# Interface mutations in a nanobody against an ArsR family regulator

The starting design is a 121-residue nanobody modelled against the helices, strands and loops of an ArsR family transcriptional regulator from Actinomycetes. All structures and binding effects described here are predicted by computation, not measured in a laboratory.

Target sequence: MPDVDVFTALANPTRREVLRLLREDGPHPVNRLAGRFDMRRPSFSEHLRLLKDAGLVTERRDGRERVYSLRAEPLHELAGWLAPYESFWSARLGDLAALLEAEDD

Starting nanobody: EVQLLESGGGEVQPGGSLRLSCAASGFISSNSYSHWYRQAPGKQREWVSTIFSYGLTFYASSVKGRFTISRDNAKNTLYLQMSSLRAEDTAVYYCAKEEYNRRTKTSTVYWGQGTLVTVKP

Here is the predicted structure of the unmutated complex.
Amino acid sequence: MPDVDVFTALANPTRREVLRLLREDGPHPVNRLAGRFDMRRPSFSEHLRLLKDAGLVTERRDGRERVYSLRAEPLHELAGWLAPYESFWSARLGDLAALLEAEDD
Amino acid sequence: EVQLLESGGGEVQPGGSLRLSCAASGFISSNSYSHWYRQAPGKQREWVSTIFSYGLTFYASSVKGRFTISRDNAKNTLYLQMSSLRAEDTAVYYCAKEEYNRRTKTSTVYWGQGTLVTVKP
């Protein structure tokens, strides 16, 4: 079981942005990743620790660098938690899409 | 031991296509994920694409829409289908396998030897 649950890890906008960067730009050496944020390094390192403890990122050594990569597996748990709600929203979005398609531009 | 061997590199004209392959031997866990990286002359190695064990894929913005990562689990082979190639795609392309340890929450990466792709002007 992860030391930090996925909902707690995602509750902070900095941590969500870290995950977005790793998704869009791939694995990052920690210094390059930290440079994308305007905060002191101990504060940024704490965000990475929370993400790592939740299983949302992993760390590896690449020579003298520590490189962080996205782990998407814990997000499957979030998707499962959301699934009962998603059919409702999908139906409402489908209704809206049908209405918009019935109207001329 | 885990060994990775890339193939399929070569010379192409701008707008052309190539398919890179990466054959893996040795044991790799089912929860590993696979990457393609590339390194142009005089530049740092850069990430190109990732495929997870579940089939989810991500791409660098510079190649999105032009490159497709895929795999054949029966052949233990990773692929990169490259199309609409440009001069800036010229690089040595490396495959990599990243294995996660759940206890330590760290990973180990295995690298291939690389295959050269040259897009002639």

Numbering runs sequentially along each chain, without an antibody scheme. In the binder's CDR3 loop, Lys105 and Ser107 hydrogen bond to the target strand carrying Thr58 and Glu59, while Tyr100 lies against target Thr58 and Arg71. CDR2 meets target Arg23, Leu70, Ala72 and Glu73, and framework Trp47 covers target Glu24 to Pro27. Each candidate is made from, and compared with, the best design so far, called the baseline.

## Lysine 105 to glutamate

Binder Lys105 rests against target Lys52 and Asp53, and its backbone bonds to Thr58. With glutamate, predicted affinity decreases sharply. No reliable pose emerges, possibly because the new negative charge is repelled by Asp53.

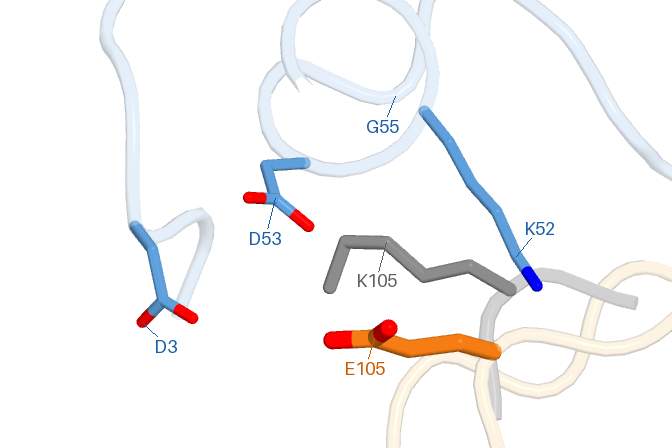
Lysine 105 (gray) to glutamate (orange), with target Lys52 and Asp53 in blue. In every panel, a dashed line is a polar contact in that particular model; a bond that most other predictions lack is treated as absent in the text.

## Threonine 106 to aspartate

Binder Thr106 touches target Glu59. Aspartate makes the modelled interaction stronger, and this candidate becomes the baseline. Asp106 forms a salt bridge with target Lys52, which apparently outweighs the cost of sitting near the similarly charged Glu59.

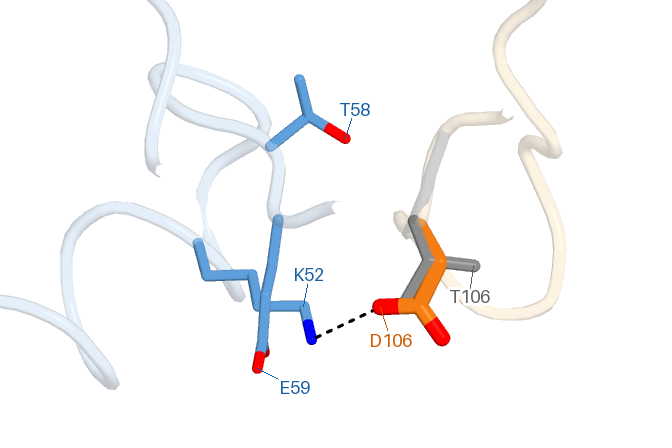
Threonine 106 to aspartate, beside target Lys52, Thr58 and Glu59.

## Phenylalanine 52 to valine and serine 107 to asparagine

Binder Phe52 lies on target Leu70 and Ala72, while Ser107 bonds to target Thr58 and the Glu59 backbone. Predicted affinity decreases greatly when both change. The binder cannot be placed with confidence. Reduced hydrophobic contact or disturbed strand pairing could be responsible.

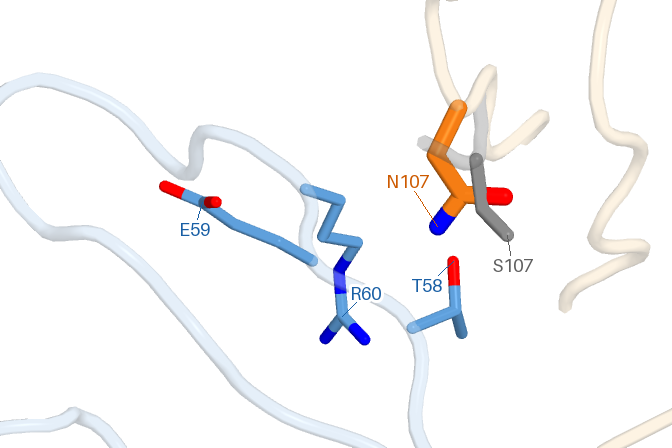
Serine 107 to asparagine, overlaid on the baseline pose near target Thr58 and Glu59.

## Lysine 105 to histidine and valine 109 to alanine

Binder Lys105 contacts target Lys52, Asp53 and Thr58, and Val109 leans on target Arg60. The modelled interaction gets weaker. His105 loses Asp53 but adds a backbone bond to target Glu59, and Ala109 still reaches Arg60. The lost contact or alanine's smaller surface may matter, but the pair does not separate them.

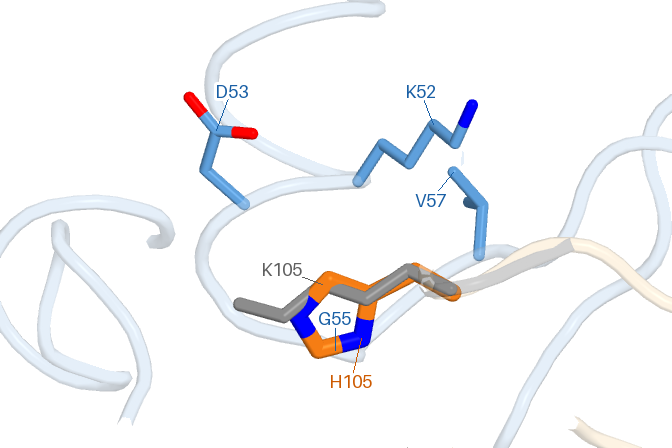
Lysine 105 to histidine, near target Lys52, Asp53 and Val57.

## Tyrosine 33 to serine and phenylalanine 58 to leucine

Binder Tyr33 touches target Arg71 and hydrogen bonds to Ala72 and Glu73, while binder Phe58 meets target Arg23. Predicted affinity increases, and both mutations are carried forward. Leu58 keeps the Arg23 contact, whereas Ser33 has no lasting partner, so the contacts do not explain the gain.

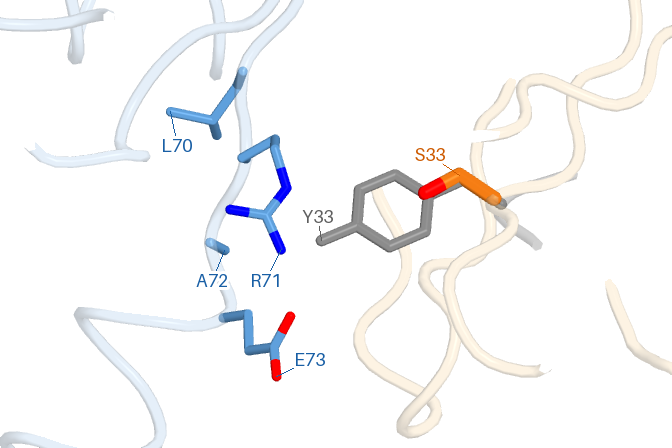
Tyrosine 33 to serine, facing target Arg71, Ala72 and Glu73.

## Tyrosine 54 to tryptophan and arginine 102 to glycine

Binder Tyr54 covers target Ala72, Glu73 and His76, bonding to the backbone of the first two, and Arg102 forms a salt bridge with Glu73. This pair makes the modelled interaction much weaker. Trp54 keeps the same neighbours without the hydrogen bonds, the salt bridge disappears, and the binder shifts. Either polar loss, or glycine's flexibility, could contribute.

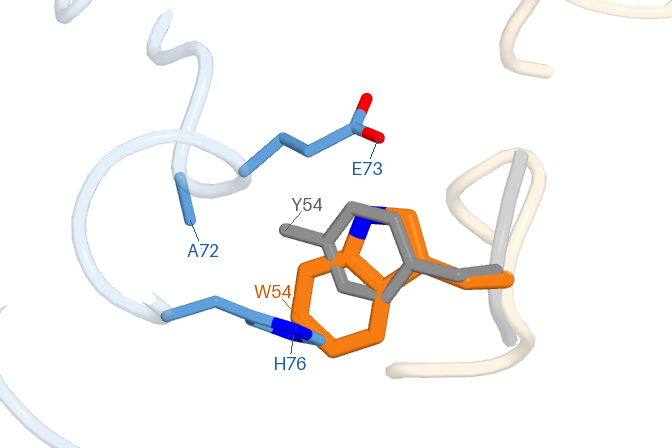
Tyrosine 54 to tryptophan, against target Ala72, Glu73 and His76.

## Asparagine 31 to aspartate and tyrosine 54 to valine

Binder Asn31 has no consistent target contact, while Tyr54 engages target Ala72, Glu73 and His76. Predicted affinity increases, giving a new baseline. Asp31 forms a salt bridge with target Arg71, despite nearby Glu73, and Val54 still touches Glu73 and His76. Binder Ser53 also gains a hydrogen bond to Glu73, and binder Glu98 a salt bridge with target Arg60. Better charge pairing is a plausible cause, though neither mutation can be credited alone.

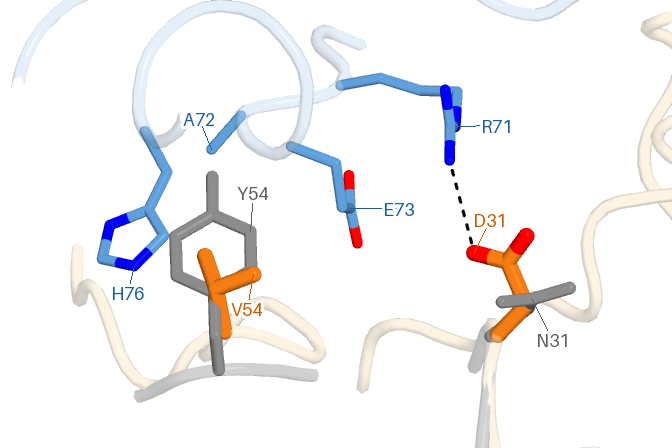
Asparagine 31 to aspartate and tyrosine 54 to valine, around target Arg71, Glu73 and His76.

## Tyrosine 100 to glutamine and serine 107 to glycine

Binder Tyr100 spans target Thr58 and Arg71, and Ser107 pairs with target Thr58 and Glu59. A large decrease in predicted affinity follows, with no dependable pose. Removing the ring and the serine hydroxyl together may loosen CDR3 from the strand.

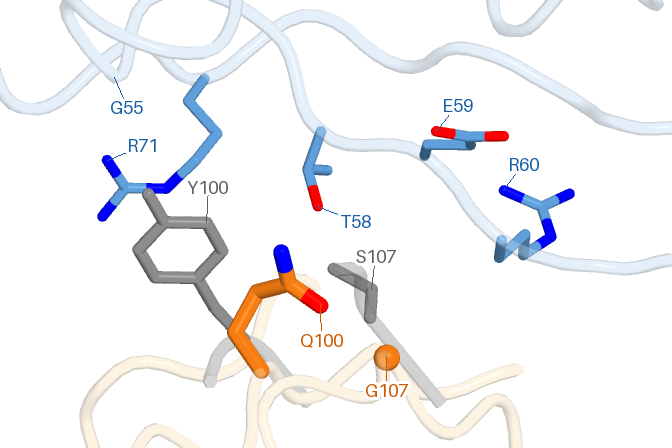
Tyrosine 100 to glutamine and serine 107 to glycine, overlaid on the baseline pose near target Thr58, Glu59 and Arg71.

## Phenylalanine 52 to leucine

The ring of binder Phe52 sits on target Leu70 and Ala72. Leucine leaves predicted affinity essentially unchanged, and the baseline stands. Leu52 only grazes these residues, suggesting that close aromatic packing is dispensable here.

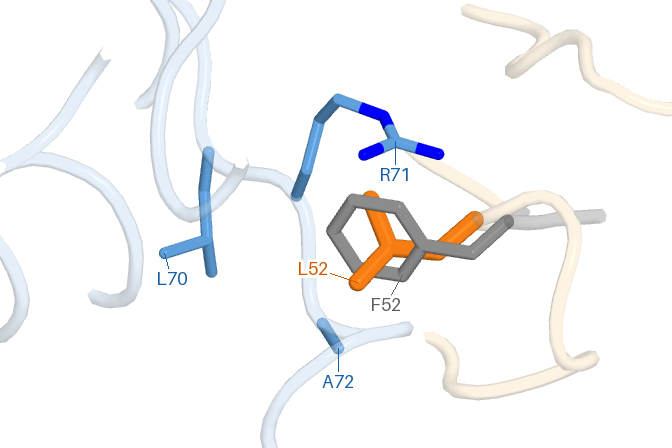
Phenylalanine 52 to leucine, beside target Leu70 and Ala72.

## Tyrosine 100 to valine

Binder Tyr100 rests on target Thr58 and Arg71. With valine, the modelled interaction gets weaker. Val100 touches only Thr58, and the backbones of binder Lys105 and Ser107 lose their bonds to that residue. The larger ring probably both reaches Arg71 and helps position the loop.

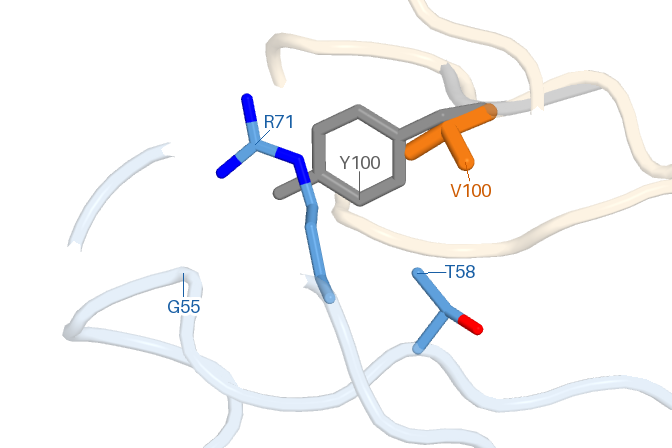
Tyrosine 100 to valine, with target Thr58 and Arg71.

## Serine 53 to lysine and tyrosine 100 to glutamine

Binder Ser53 hydrogen bonds to target Glu73, and Tyr100 contacts target Thr58 and Arg71. Predicted affinity decreases steeply. Lys53 touches Glu73 without forming a salt bridge. Gln100 keeps both neighbours and even bonds to Arg71, but binder Ser107 loses its backbone bond to Thr58. The new bond may be poor compensation for the lost ones.

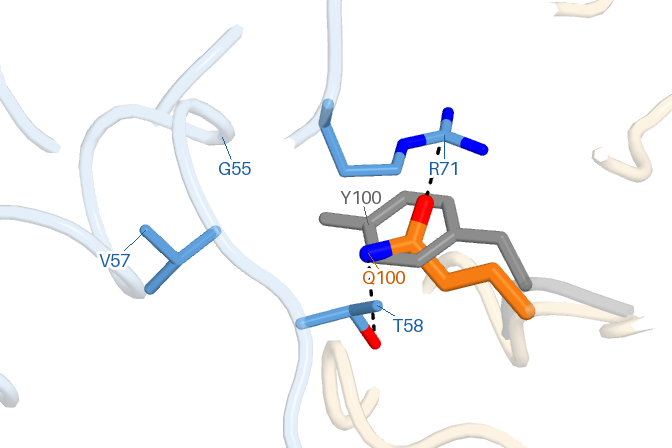
Tyrosine 100 to glutamine, near target Thr58 and Arg71.

## Serine 53 to arginine

The hydroxyl of binder Ser53 bonds to target Glu73. The modelled interaction is about as strong with arginine, so serine stays. Arg53 hardly reaches Glu73, which may be why the opposite charges bring no benefit.

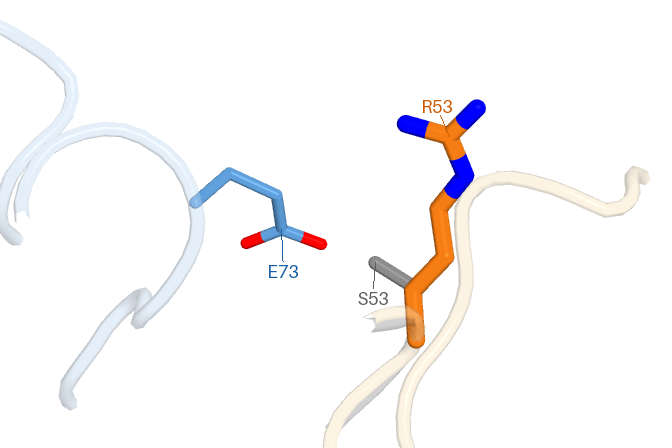
Serine 53 to arginine, beside target Glu73.

## Serine 53 to phenylalanine and arginine 102 to tyrosine

Binder Ser53 bonds to target Glu73, while Arg102 now sits near the positive target Arg71. Together the mutations greatly decrease predicted affinity. No convincing pose remains. Aromatic bulk may suit this charged patch poorly, although neither ring is tested alone.

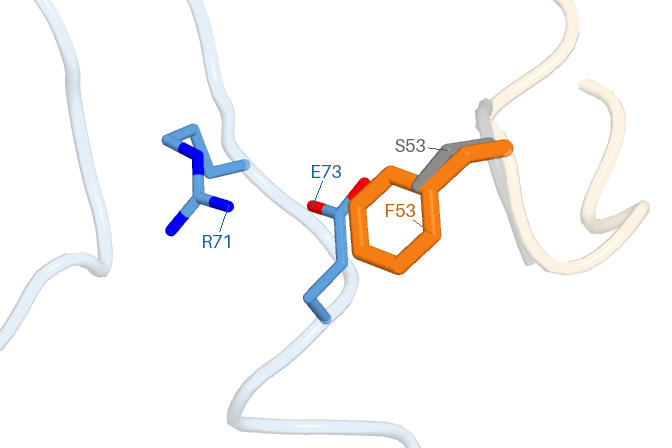
Serine 53 to phenylalanine, overlaid on the baseline pose near target Arg71 and Glu73.

## Leucine 58 to tryptophan and tyrosine 100 to aspartate

Binder Leu58 touches target Arg23, and Tyr100 lies across target Thr58 and Arg71. The modelled interaction becomes far weaker, and the binder's placement is uncertain. Crowding by tryptophan and loss of the tyrosine ring are both possible causes.

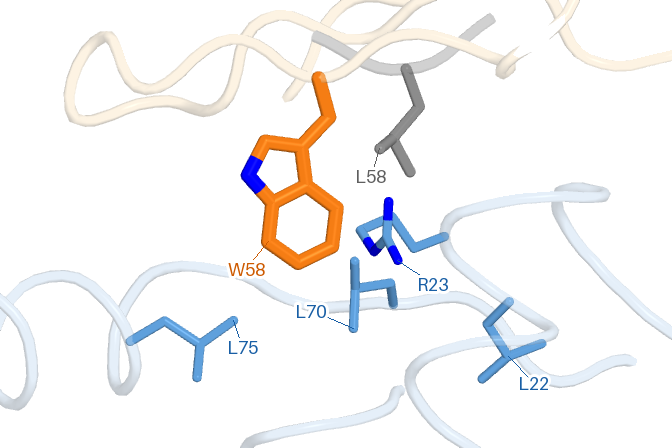
Leucine 58 to tryptophan, near target Arg23 and Leu70.

## Tyrosine 100 to aspartate

This candidate changes only binder Tyr100, the partner of target Thr58 and Arg71. Predicted affinity again decreases sharply, without a reliable pose, so aspartate alone suffices for a large loss. Although it could in principle attract Arg71, it is probably too short and polar to replace the ring.

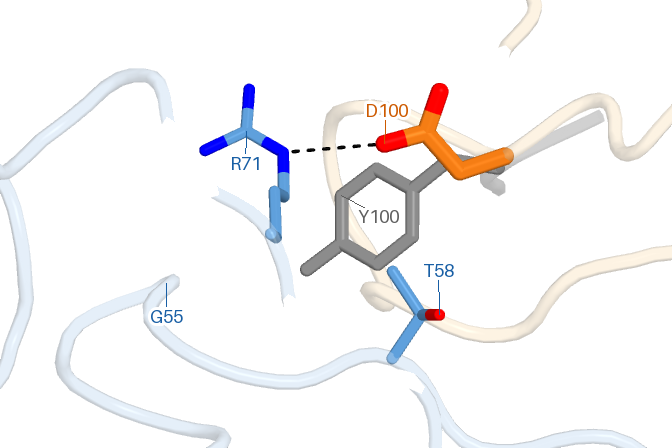
Tyrosine 100 to aspartate, with target Thr58 and Arg71.

## Lysine 105 to histidine

Binder Lys105 lies along target Lys52 and Asp53, bonding to the Asp53 backbone and to Thr58. Predicted affinity holds roughly level, and lysine is retained. His105 preserves the packing and the Thr58 bond, and bonds to target Asp3 and the Lys52 backbone. This tolerance points to valine 109 to alanine as the liability in the earlier pair, although the baseline has since changed.

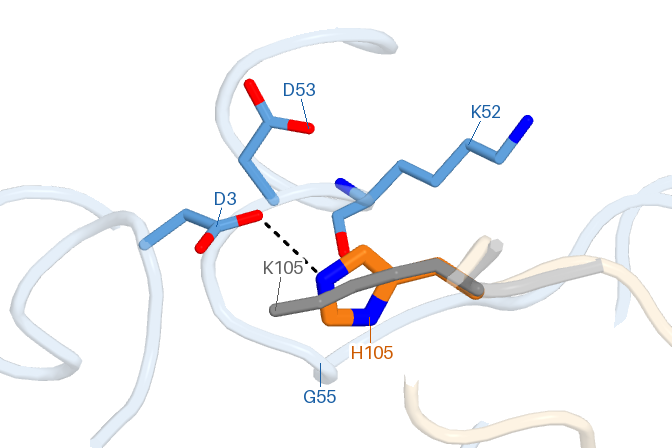
Lysine 105 to histidine, among target Asp3, Lys52 and Asp53.

## Phenylalanine 52 to valine and lysine 105 to tryptophan

Binder Phe52 meets target Leu70 and Ala72, and binder Lys105 meets target Lys52, Asp53 and Thr58. The modelled interaction gets much weaker, leaving no trustworthy pose. Valine may be too short or tryptophan too bulky. Both candidates containing Val52 fare poorly, but each carries another mutation.

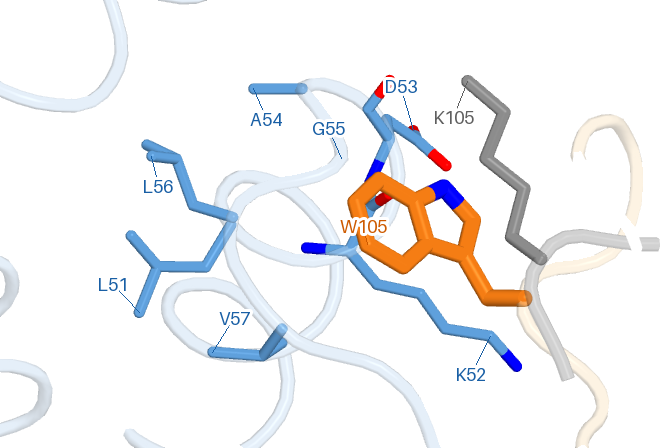
Lysine 105 to tryptophan, overlaid on the baseline pose beside target Leu51 to Val57.

## The final design and what the target favors

The best design in the series is: EVQLLESGGGEVQPGGSLRLSCAASGFISSDSSSHWYRQAPGKQREWVSTIFSVGLTLYASSVKGRFTISRDNAKNTLYLQMSSLRAEDTAVYYCAKEEYNRRTKDSTVYWGQGTLVTVKP

It combines asparagine 31 to aspartate, tyrosine 33 to serine, tyrosine 54 to valine, phenylalanine 58 to leucine and threonine 106 to aspartate. Its predicted affinity is far higher than that of the starting design, and its interface is modelled with confidence.

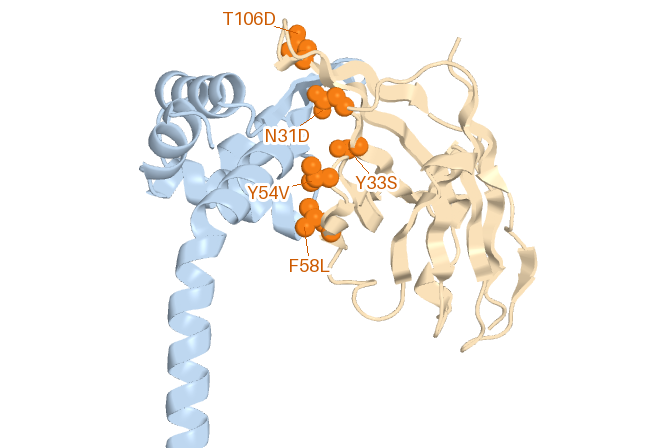
The final complex, with the target pale blue, the binder pale orange and the mutated side chains as orange spheres.

The predictions favor a CDR3 that pairs with the target strand at Thr58 and Glu59, supported by tyrosine at binder position 100 and lysine or histidine at 105. Binder Ser107 and Val109 appear worth keeping, though neither is changed alone. Around this core, acidic binder residues at 31, 98 and 106 complement target Arg71, Arg60 and Lys52, respectively.

In CDR2, moderate hydrophobic side chains seem sufficient: phenylalanine or leucine at 52, valine at 54 and leucine at 58, with serine or arginine at 53. Framework Trp47 adds packing but is never varied. The predictions argue most directly against aspartate or valine at binder position 100 and glutamate at 105. Paired mutations also suggest caution with valine at 52, glutamine at 100, replacement of Arg102, and added aromatic bulk at 53, 54, 58 or 105.